# Side-chain edits in a minibinder against a Bacillota GCN5-related N-acetyltransferase

The target was a GCN5-related N-acetyltransferase from Bacillota, possibly a single domain of the protein. The binder was a 64-residue helical miniprotein. All structures and outcomes here are in silico predictions from a model of the interface, and none was measured.

Target sequence: MPKISLLPYTKERVHEFYKQYIYDPMIFSKDSDIKSYIYSKPLVDDYYENKVLDPTRHYFAICLDDKTIGEIQIKYIDFKKRCGTLSVALVNDSVKGHGYGTQAERLMIDYAFKSLGLLTLYADAVLRNRRSQHVLEKLGFLYTHEDDMLRYYVLHRY

Starting binder: MSKLKEKLLKKYQGDKQLQKFLKKATSDFEAISFLLKFIILKNSEFSTEDVEEFLEEFREEEEK

The predicted pose of the binder on its target:
């Protein structure tokens, strides 16, 4: 049975992710905003140096056995409030609809609360992205508010 | 300076990047967060389960 694990988001895995990556059209608020993704080695190198190595962000590769199928992070970590924002992306449609994103998010929530010692996680999803909203709600995230683009959620450690 | 931060700076003195961030840490919580971030990146197979085990071993050593 294939197993989801969260492994270090090394430079190699960041490139493995972005070489496969296709934008999910549901991350855009409307169809006219949709853009095509084009892999660029220098841009991915910059992402690694400036985001993946950022100490206020904790990343993992989402791996199905030994293959990178996604990225997951806690970003915007506030060390005084002990909170952060959960964000996840899978590489493309071939790995969606199998529960892999939900499994990865459960593992990351455990990491955030047990290992990092965070007290609160935030998340958001584009208003039209009902799949992402349902996943967050199933994970126990509680709705807080919306703006004209996003629906916002919170999950408290206790 | 906390005793934990001082111990980590000594234990990982060969790691320039970790040293840079440990020196900036203002609490034990922040220092552990930086430690986890950078030791995770040193071992490509260090899963979230391995992190949990590392922290359990670390806490046991601190109690002795």
């Amino acid at each position: 049975m294939p197993k989801i694990s969260l492994l270090p988001y090394t430079k190699e895995r960041v490139h493995e992710f972005y070489k496969q990556y296709i934008y999910d059209p549901m991350i855009f608020s409307k169809d006219s905003d949709i853009k095509s993704y084009i892999y660029s080695k220098p841009l991915v190198d910059d992402y690694y140096e400036n985001k993946v190595l950022d100490p206020t962000r904790h990343y993992f590769a989402i791996c199905l056995d030994d293959k990178t199928i996604g990225e997951i992070q806690i970003k915007y970590i506030d060390f005084k409030k002990r909170c952060g924002t959960l964000s996840v992306a899978l590489v493309n449609d071939s790995v969606k609809g199998h529960g892999y994103g939900t499994q990865a998010e459960r593992l990351m929530i455990d990491y955030a609360f047990k290992s990092l010692g965070l007290l609160t996680l935030y998340a958001d999803a584009v208003l039209r992205n009902r799949r992402s909203q349902h996943v967050l709600e199933k994970l126990g995230f509680l709705y807080t508010h919306e703006d004209d683009m996003l629906r916002y959620y919170v999950l408290h450690r206790y | 300076m906390s005793k934990l931060k001082e111990k980590l700076l000594k234990k990982y003195q060969g790691d320039k990047q970790l040293q840079k961030f440990l020196k900036k840490a203002t609490s034990d919580f922040e220092a552990i967060s930086f430690l986890l971030k950078f030791i995770i990146l040193k071992n490509s197979e260090f899963s979230t389960e391995d992190v949990e085990e590392f922290l359990e071993e670390f806490r046991e050593e601190e109690e002795k």

The site on the target combined strand residues (Leu6, His58, Phe60), a helical face (Tyr111 to Leu116) and loops carrying Pro55 and Phe79, with Arg13 and Arg82 as charged neighbours. The binder met it mainly through its third and fourth helices. Each variant was made from the running best, initially the starting binder, and compared with it.

## E30K

E30K was strongly disfavored by the calculation and was dropped. Glu30, in binder helix 3, had rested against target Phe79, and with lysine there the model could not place the binder reliably. A positive charge may suit this region poorly, since target Lys80 and Arg82 flank it.

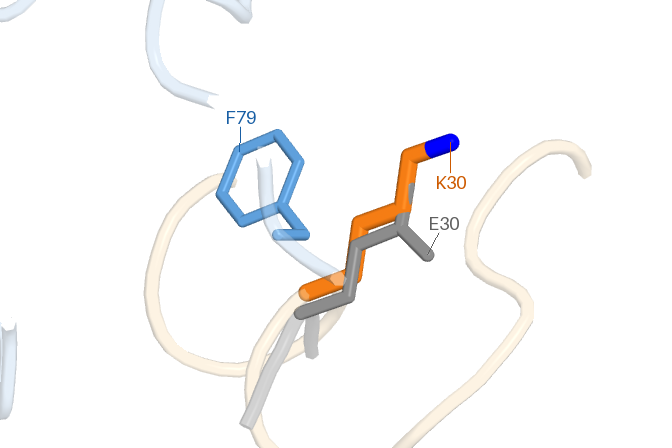
Binder edit E30K is shown at target Phe79, with the old side chain gray, the new one orange and target residues blue. Each close-up shows one of several predicted models, with close polar atoms joined by dashes; a bond that most other predictions lack is treated as absent in the text.

## F29Y, I40G and V51A

Together, F29Y, I40G and V51A were predicted to destabilize the complex severely, leaving no dependable pose. Binder Phe29 had lain against target Phe79, Arg82 and Leu116 to Leu118. Binder Ile40 had covered target Pro8, Phe60 and Tyr111, and binder Val51 also met Tyr111. Stripping carbon from this hydrophobic patch was a plausible cause, though no edit was isolated.

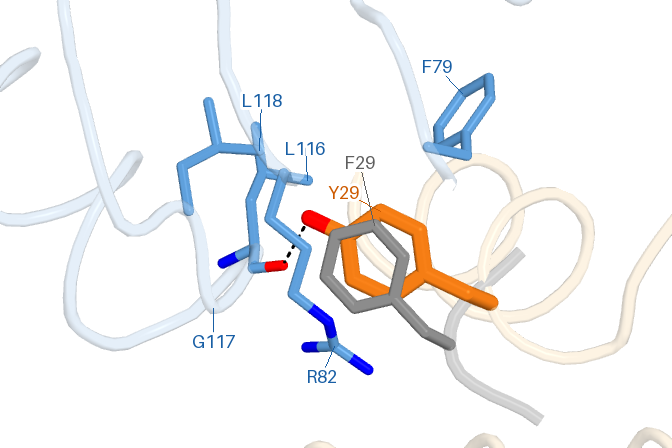
F29Y is shown with target Phe79, Arg82, Leu116, Gly117 and Leu118.

## F34R, I40G and V51A

The variant with F34R, I40G and V51A was far less likely to bind, by the model. Binder Arg34 kept target Pro55 but lost Phe79, Gly40 only grazed Pro8 and Phe60, and Ala51 left Tyr111. The binder shifted and gave up its bonds to target Arg13. The shared I40G and V51A edits again pointed to thinner hydrophobic packing, and glycine may also have loosened helix 3.

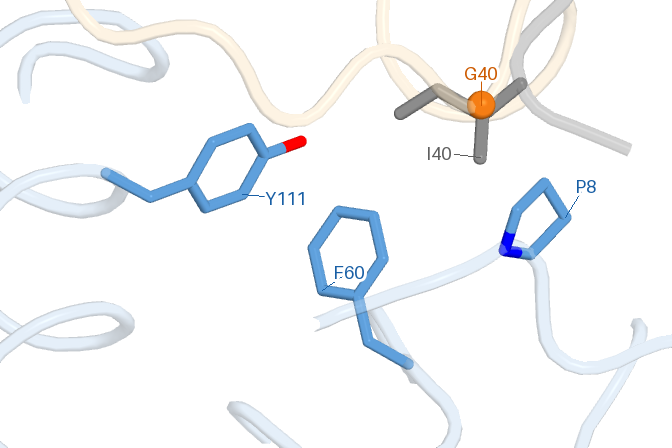
I40G is shown with target Pro8, Phe60 and Tyr111.

## F34L

F34L left predicted binding essentially unchanged and was not adopted. In helix 3, phenylalanine had touched target Pro55 and Phe79, whereas leucine reached only Pro55. An aliphatic side chain apparently served as well as a ring.

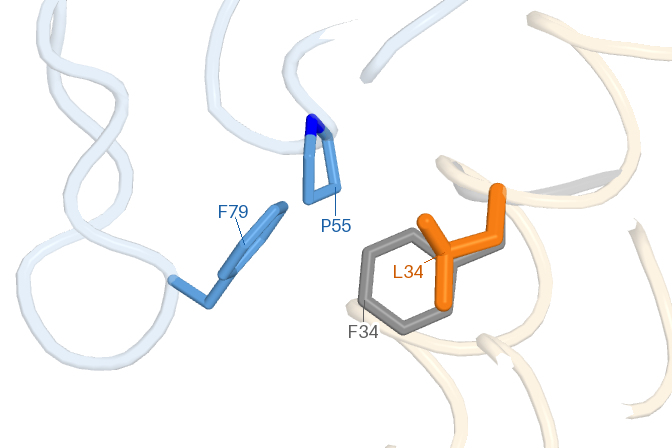
F34L is shown with target Pro55 and Phe79.

## L55Q

The calculation disfavored L55Q. Leu55, in binder helix 4, had packed against target Ser115, and glutamine instead hydrogen-bonded to that residue's backbone. The pose moved, separating binder Ile40 from target Pro8 and breaking the bonds to target Arg13. The new hydrogen bond probably did not repay those losses.

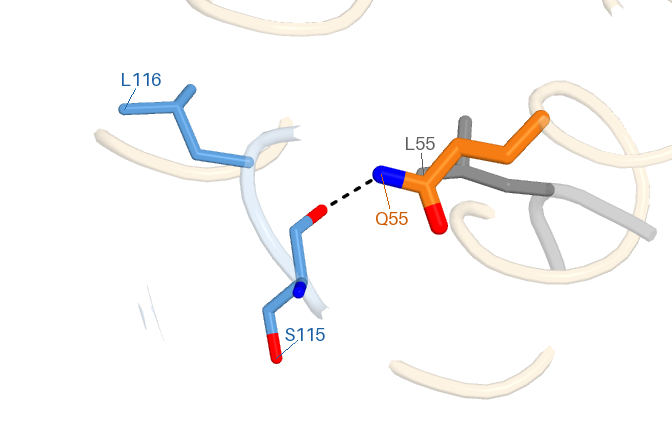
L55Q is shown with target Ser115 and Leu116, the old binder laid onto the new pose.

## K37R

K37R was predicted to destabilize the complex. Lys37, in binder helix 3, had donated hydrogen bonds to the backbone of target Val52, Asp54 and Arg57. Arginine kept these and added Leu53, but binder Ser33 lost its backbone hydrogen bond to target His58, and binder Phe34 left target Phe79. The bulkier guanidinium may have fitted this cluster of carbonyls at its neighbours' expense.

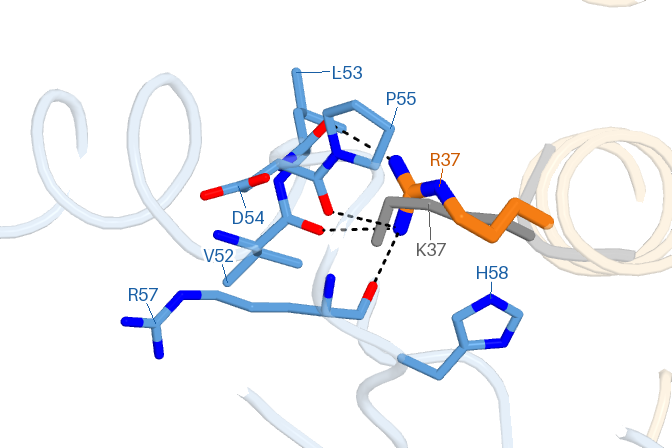
K37R is shown with target Val52, Leu53, Asp54, Pro55, Arg57 and His58.

## F29Y, I32N and L55T

The combination of F29Y, I32N and L55T was about neutral in the calculation, so the starting binder remained the running best. Binder Tyr29 stayed on target Phe79 and Arg82 and traded its packing around Leu116 for a hydrogen bond to that backbone. Binder position 32 made no lasting contact as either residue, and Thr55 still met target Ser115. Tyrosine at 29 was thus unlikely to explain the earlier loss of pose by itself.

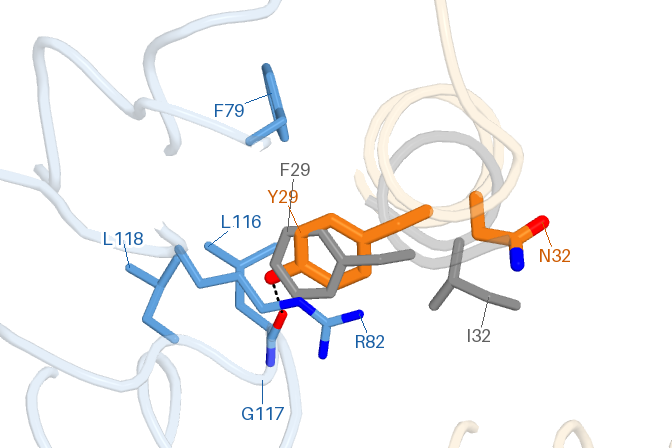
F29Y and I32N are shown with target Phe79, Arg82, Leu116, Gly117 and Leu118.

## S44W

With S44W, the binder was much less likely to bind, by the model. Ser44, in the loop between helices 3 and 4, had hydrogen-bonded through its backbone to target Arg13. Tryptophan found no steady partner, and the shifted binder also lost the salt bridge from Glu45 to target Arg13 and the packing of Thr48 on target Leu6. A large ring probably disturbed the loop's fit.

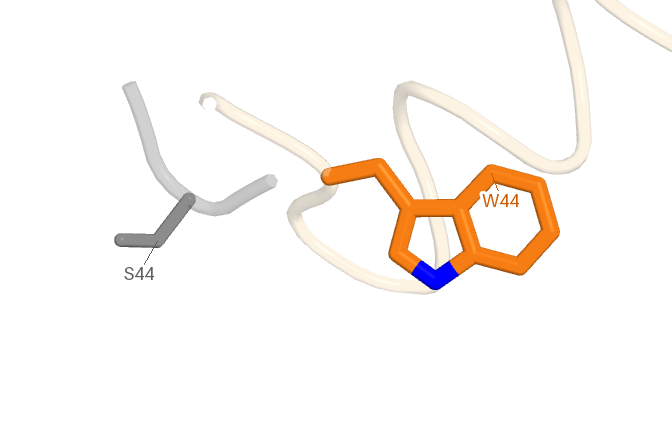
S44W is shown with the old binder laid onto the new pose, and no target residue is close enough to be drawn.

## E30K, L41I and S44Y

E30K, L41I and S44Y were heavily disfavored as a set, and no reliable pose emerged. E30K had done as much alone, and S44Y put another aromatic ring in the loop facing target Arg13. Binder Leu41 had only brushed target Tyr9, Thr10 and Leu53, and the effect of isoleucine there could not be separated.

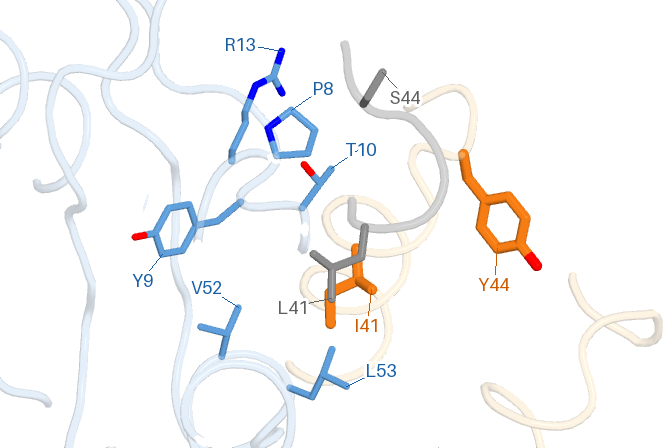
L41I and S44Y are shown with target Pro8, Tyr9, Thr10, Arg13, Val52 and Leu53.

## Q17W

Q17W was predicted to stabilize the complex and became the running best. Gln17, in binder helix 2, had scarcely reached target Leu53. Tryptophan packed against target Pro55, and binder Leu41 settled onto Leu53, although binder Phe29 lost target Leu116. Aromatic faces pair well with proline rings, which probably accounted for the gain.

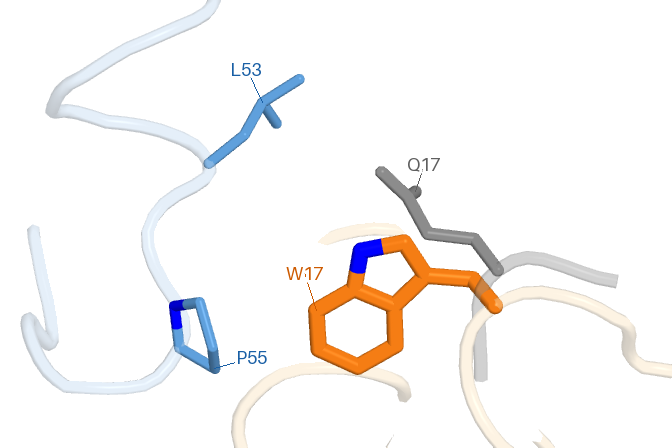
Q17W is shown with target Leu53 and Pro55.

## L41V

Adding L41V made no appreciable difference to the prediction, and it was not kept. Valine in helix 3 contacted target Leu53 just as leucine had, suggesting that the extra length contributed little.

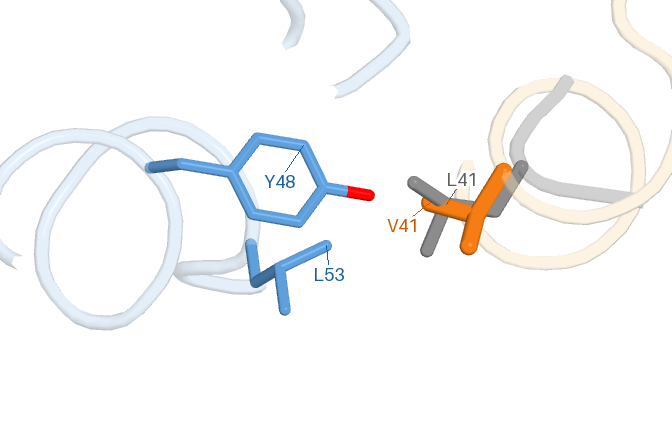
L41V is shown with target Tyr48 and Leu53.

## V51I

The calculation was indifferent to V51I, which was left out. Isoleucine in helix 4 kept target Tyr111 and also reached Phe60. Binder Ile40 lost Tyr111 while Leu36 gained it, so the packing appeared to be redistributed with little net benefit.

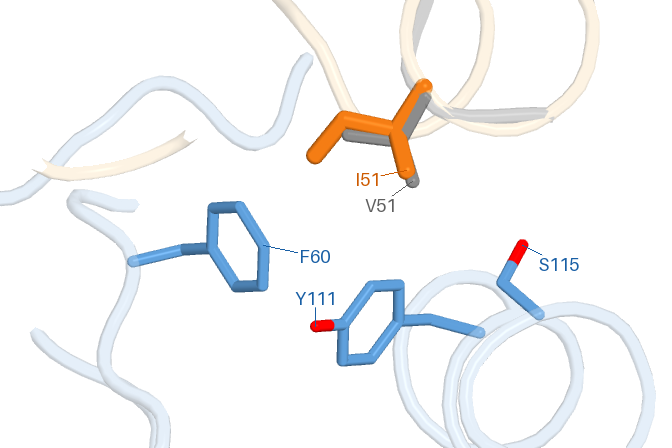
V51I is shown with target Phe60, Tyr111 and Ser115.

## E52I

E52I made the binder more likely to bind, by the model, and joined Q17W in the running best. Glu52, in helix 4, had only skimmed target Lys114 and Ser115. Isoleucine packed against target Asp110 and Lys114, while binder Leu36 gained target Tyr111 and Glu49 gained Leu107. Binder Phe29 and Phe34 came away from target Phe79. Charged side chains have nonpolar stems, and covering these probably helped seat helix 4.

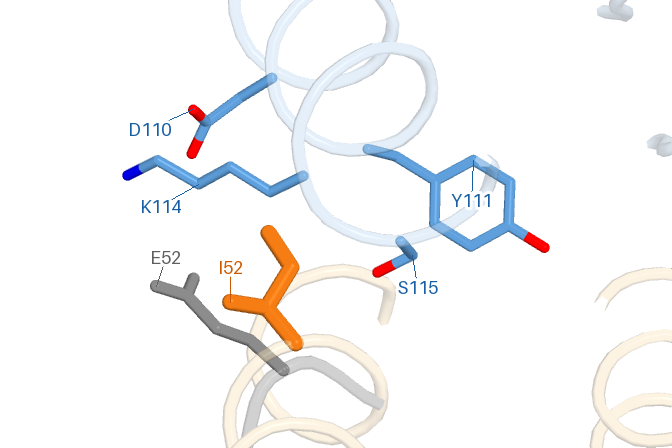
E52I is shown with target Asp110, Tyr111, Lys114 and Ser115.

## K3G, K37A and E45K

A large destabilization was predicted for K3G, K37A and E45K, with no trustworthy pose. Binder Lys3, in helix 1, had no stable target contact. Alanine at 37 could not hydrogen-bond to the target backbone around Asp54, and lysine at 45 replaced the salt-bridge partner of target Arg13 with a like charge. Either change could have mattered, as could a glycine weakening helix 1.

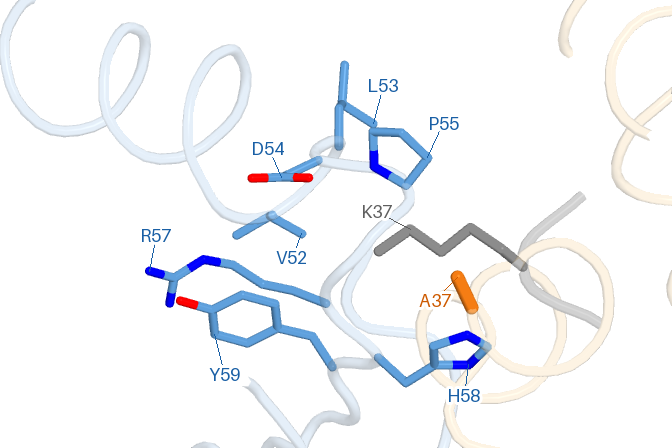
K37A is shown with target Val52 to Pro55 and Arg57 to Tyr59, the variant laid onto the earlier design's pose.

## S27N, F29Y and L41E

The calculation favored S27N, F29Y and L41E, and all three entered the running best. Binder Ser27, in the loop before helix 3, had hardly touched target Phe79, whereas asparagine hydrogen-bonded to its backbone. Binder Tyr29 kept the packing on target Arg82 and Gly117 and added a hydrogen bond to Arg82. Position 41 was marginal to target Leu53 before and after. The new polar bonds offered a likely explanation, but no single edit could be credited.

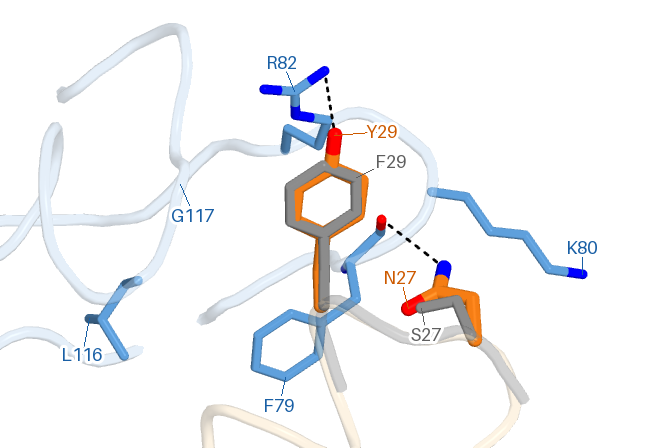
F29Y and S27N are shown with target Phe79, Lys80, Arg82, Leu116 and Gly117.

## I32N, F34R and L55T

I32N, F34R and L55T sharply lowered the modelled likelihood of binding and were discarded. Binder Asn32 and Thr55 both gained hydrogen bonds to target Ser115, and Arg34 still touched target Pro55. However, binder Trp17 and Phe21 lost Pro55, and Asn27 lost its bond to target Phe79. Because I32N and L55T had been tolerated in an earlier background, suspicion fell on Arg34, whose charge may have disrupted the aromatic cluster.

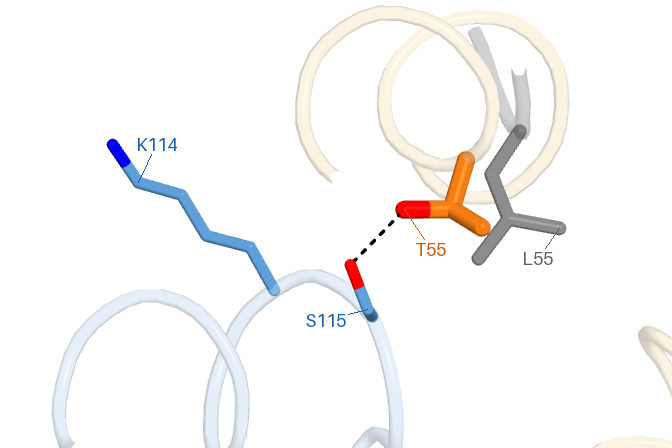
L55T is shown with target Lys114 and Ser115.

## E30Q, L36G and V51M

E30Q, L36G and V51M neither stabilized nor destabilized the modelled complex to any clear degree, and were not retained. Binder Gln30 kept target Phe79, and Met51 kept Tyr111. Binder Gly36 gave up leucine's packing on target Tyr111 and Ser115, and Leu55 also left Ser115. The contacts did not explain why these losses cost so little.

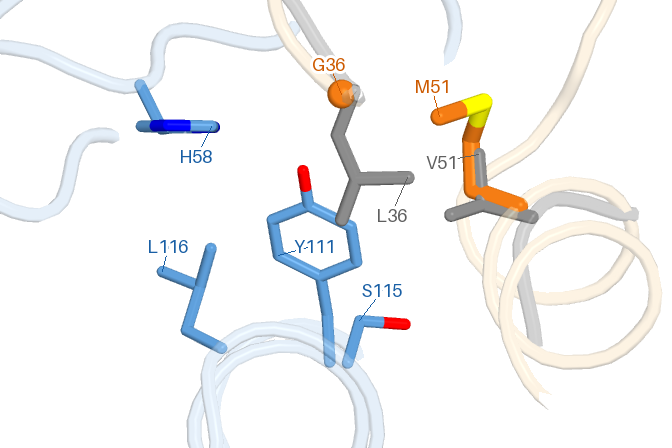
L36G and V51M are shown with target His58, Tyr111, Ser115 and Leu116.

## E45R, V51A and I52L

Predicted binding held level with E45R, V51A and I52L, and the running best stood. Binder Arg45 lay close to target Arg13, a like charge, but formed a salt bridge with target Asp66 that may have compensated. Binder Ala51 still reached target Tyr111, and Leu52 kept Lys114 while losing Asp110. The tolerance of alanine here suggested that I40G had been the more damaging partner earlier, although the backgrounds differed.

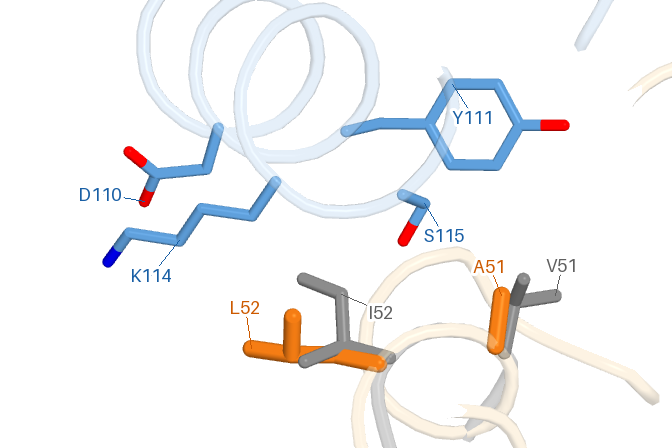
I52L and V51A are shown with target Asp110, Tyr111, Lys114 and Ser115.

## T48A

T48A had no clear effect on the calculation and was not carried forward. Like threonine, alanine in helix 4 formed a backbone-to-backbone hydrogen bond with target Leu6 and packed against Leu6, Phe60 and Tyr111. The threonine hydroxyl therefore seemed dispensable.

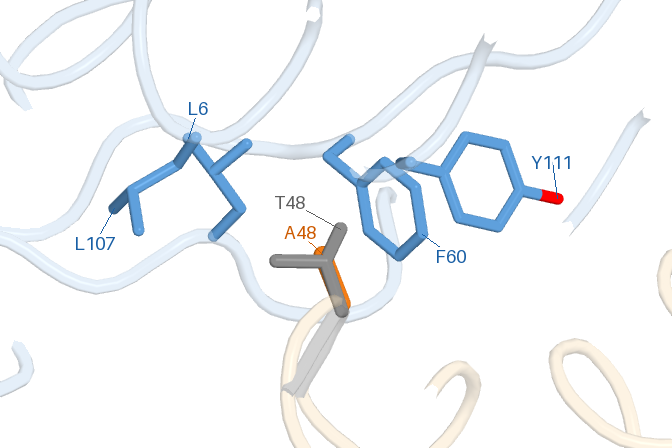
T48A is shown with target Leu6, Phe60, Leu107 and Tyr111.

## The final design

The best design overall carried Q17W, S27N, F29Y, L41E and E52I. By the model, it was far more likely to bind than the starting binder, and its interface was predicted with confidence.

Final binder: MSKLKEKLLKKYQGDKWLQKFLKKATNDYEAISFLLKFIIEKNSEFSTEDVIEFLEEFREEEEK

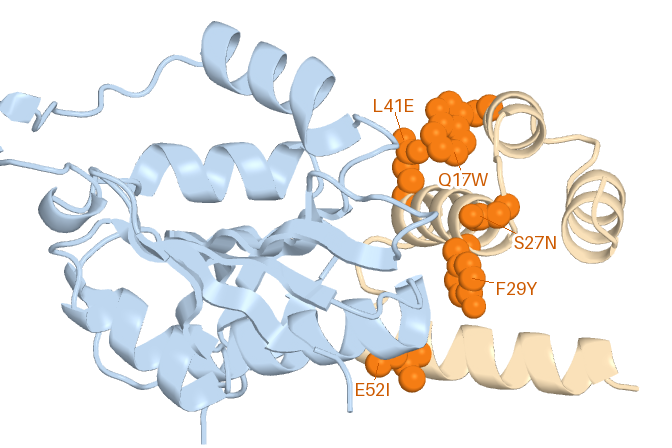
The whole final complex is shown with the target pale blue, the binder pale orange and the side chains that differ from the start as orange spheres.

## What the predictions favored for this target

The predictions favored nonpolar cover over the main parts of the site. Target Pro55 was covered by binder Trp17, Phe21 and a hydrophobic residue at 34. The patch around target Phe60 and Tyr111 took Ile40, a small residue at 48 and any of several nonpolar residues at 51. The stems of target Asp110 and Lys114 suited an aliphatic side chain at binder position 52.

Polar contacts appeared to need a precise fit. Binder Lys37 was preferred to arginine against the target backbone from Val52 to Arg57, beside the hydrogen bond from binder Ser33 to target His58. Serine at binder position 44 and Glu45 engaged target Arg13, although a variant with Arg45 was tolerated. Binder Asn27 and Tyr29, favored as part of a joint edit, bonded to the target Phe79 backbone and Arg82, respectively.

The single edits to avoid in the binder were lysine at 30, arginine at 37, tryptophan at 44 and glutamine at 55. Glycine at 40, arginine at 34, alanine at 37, tyrosine at 44 and lysine at 45 appeared only in strongly disfavored combinations and remained suspect. Added hydrogen bonds were generally not favored when existing contacts were displaced along with them.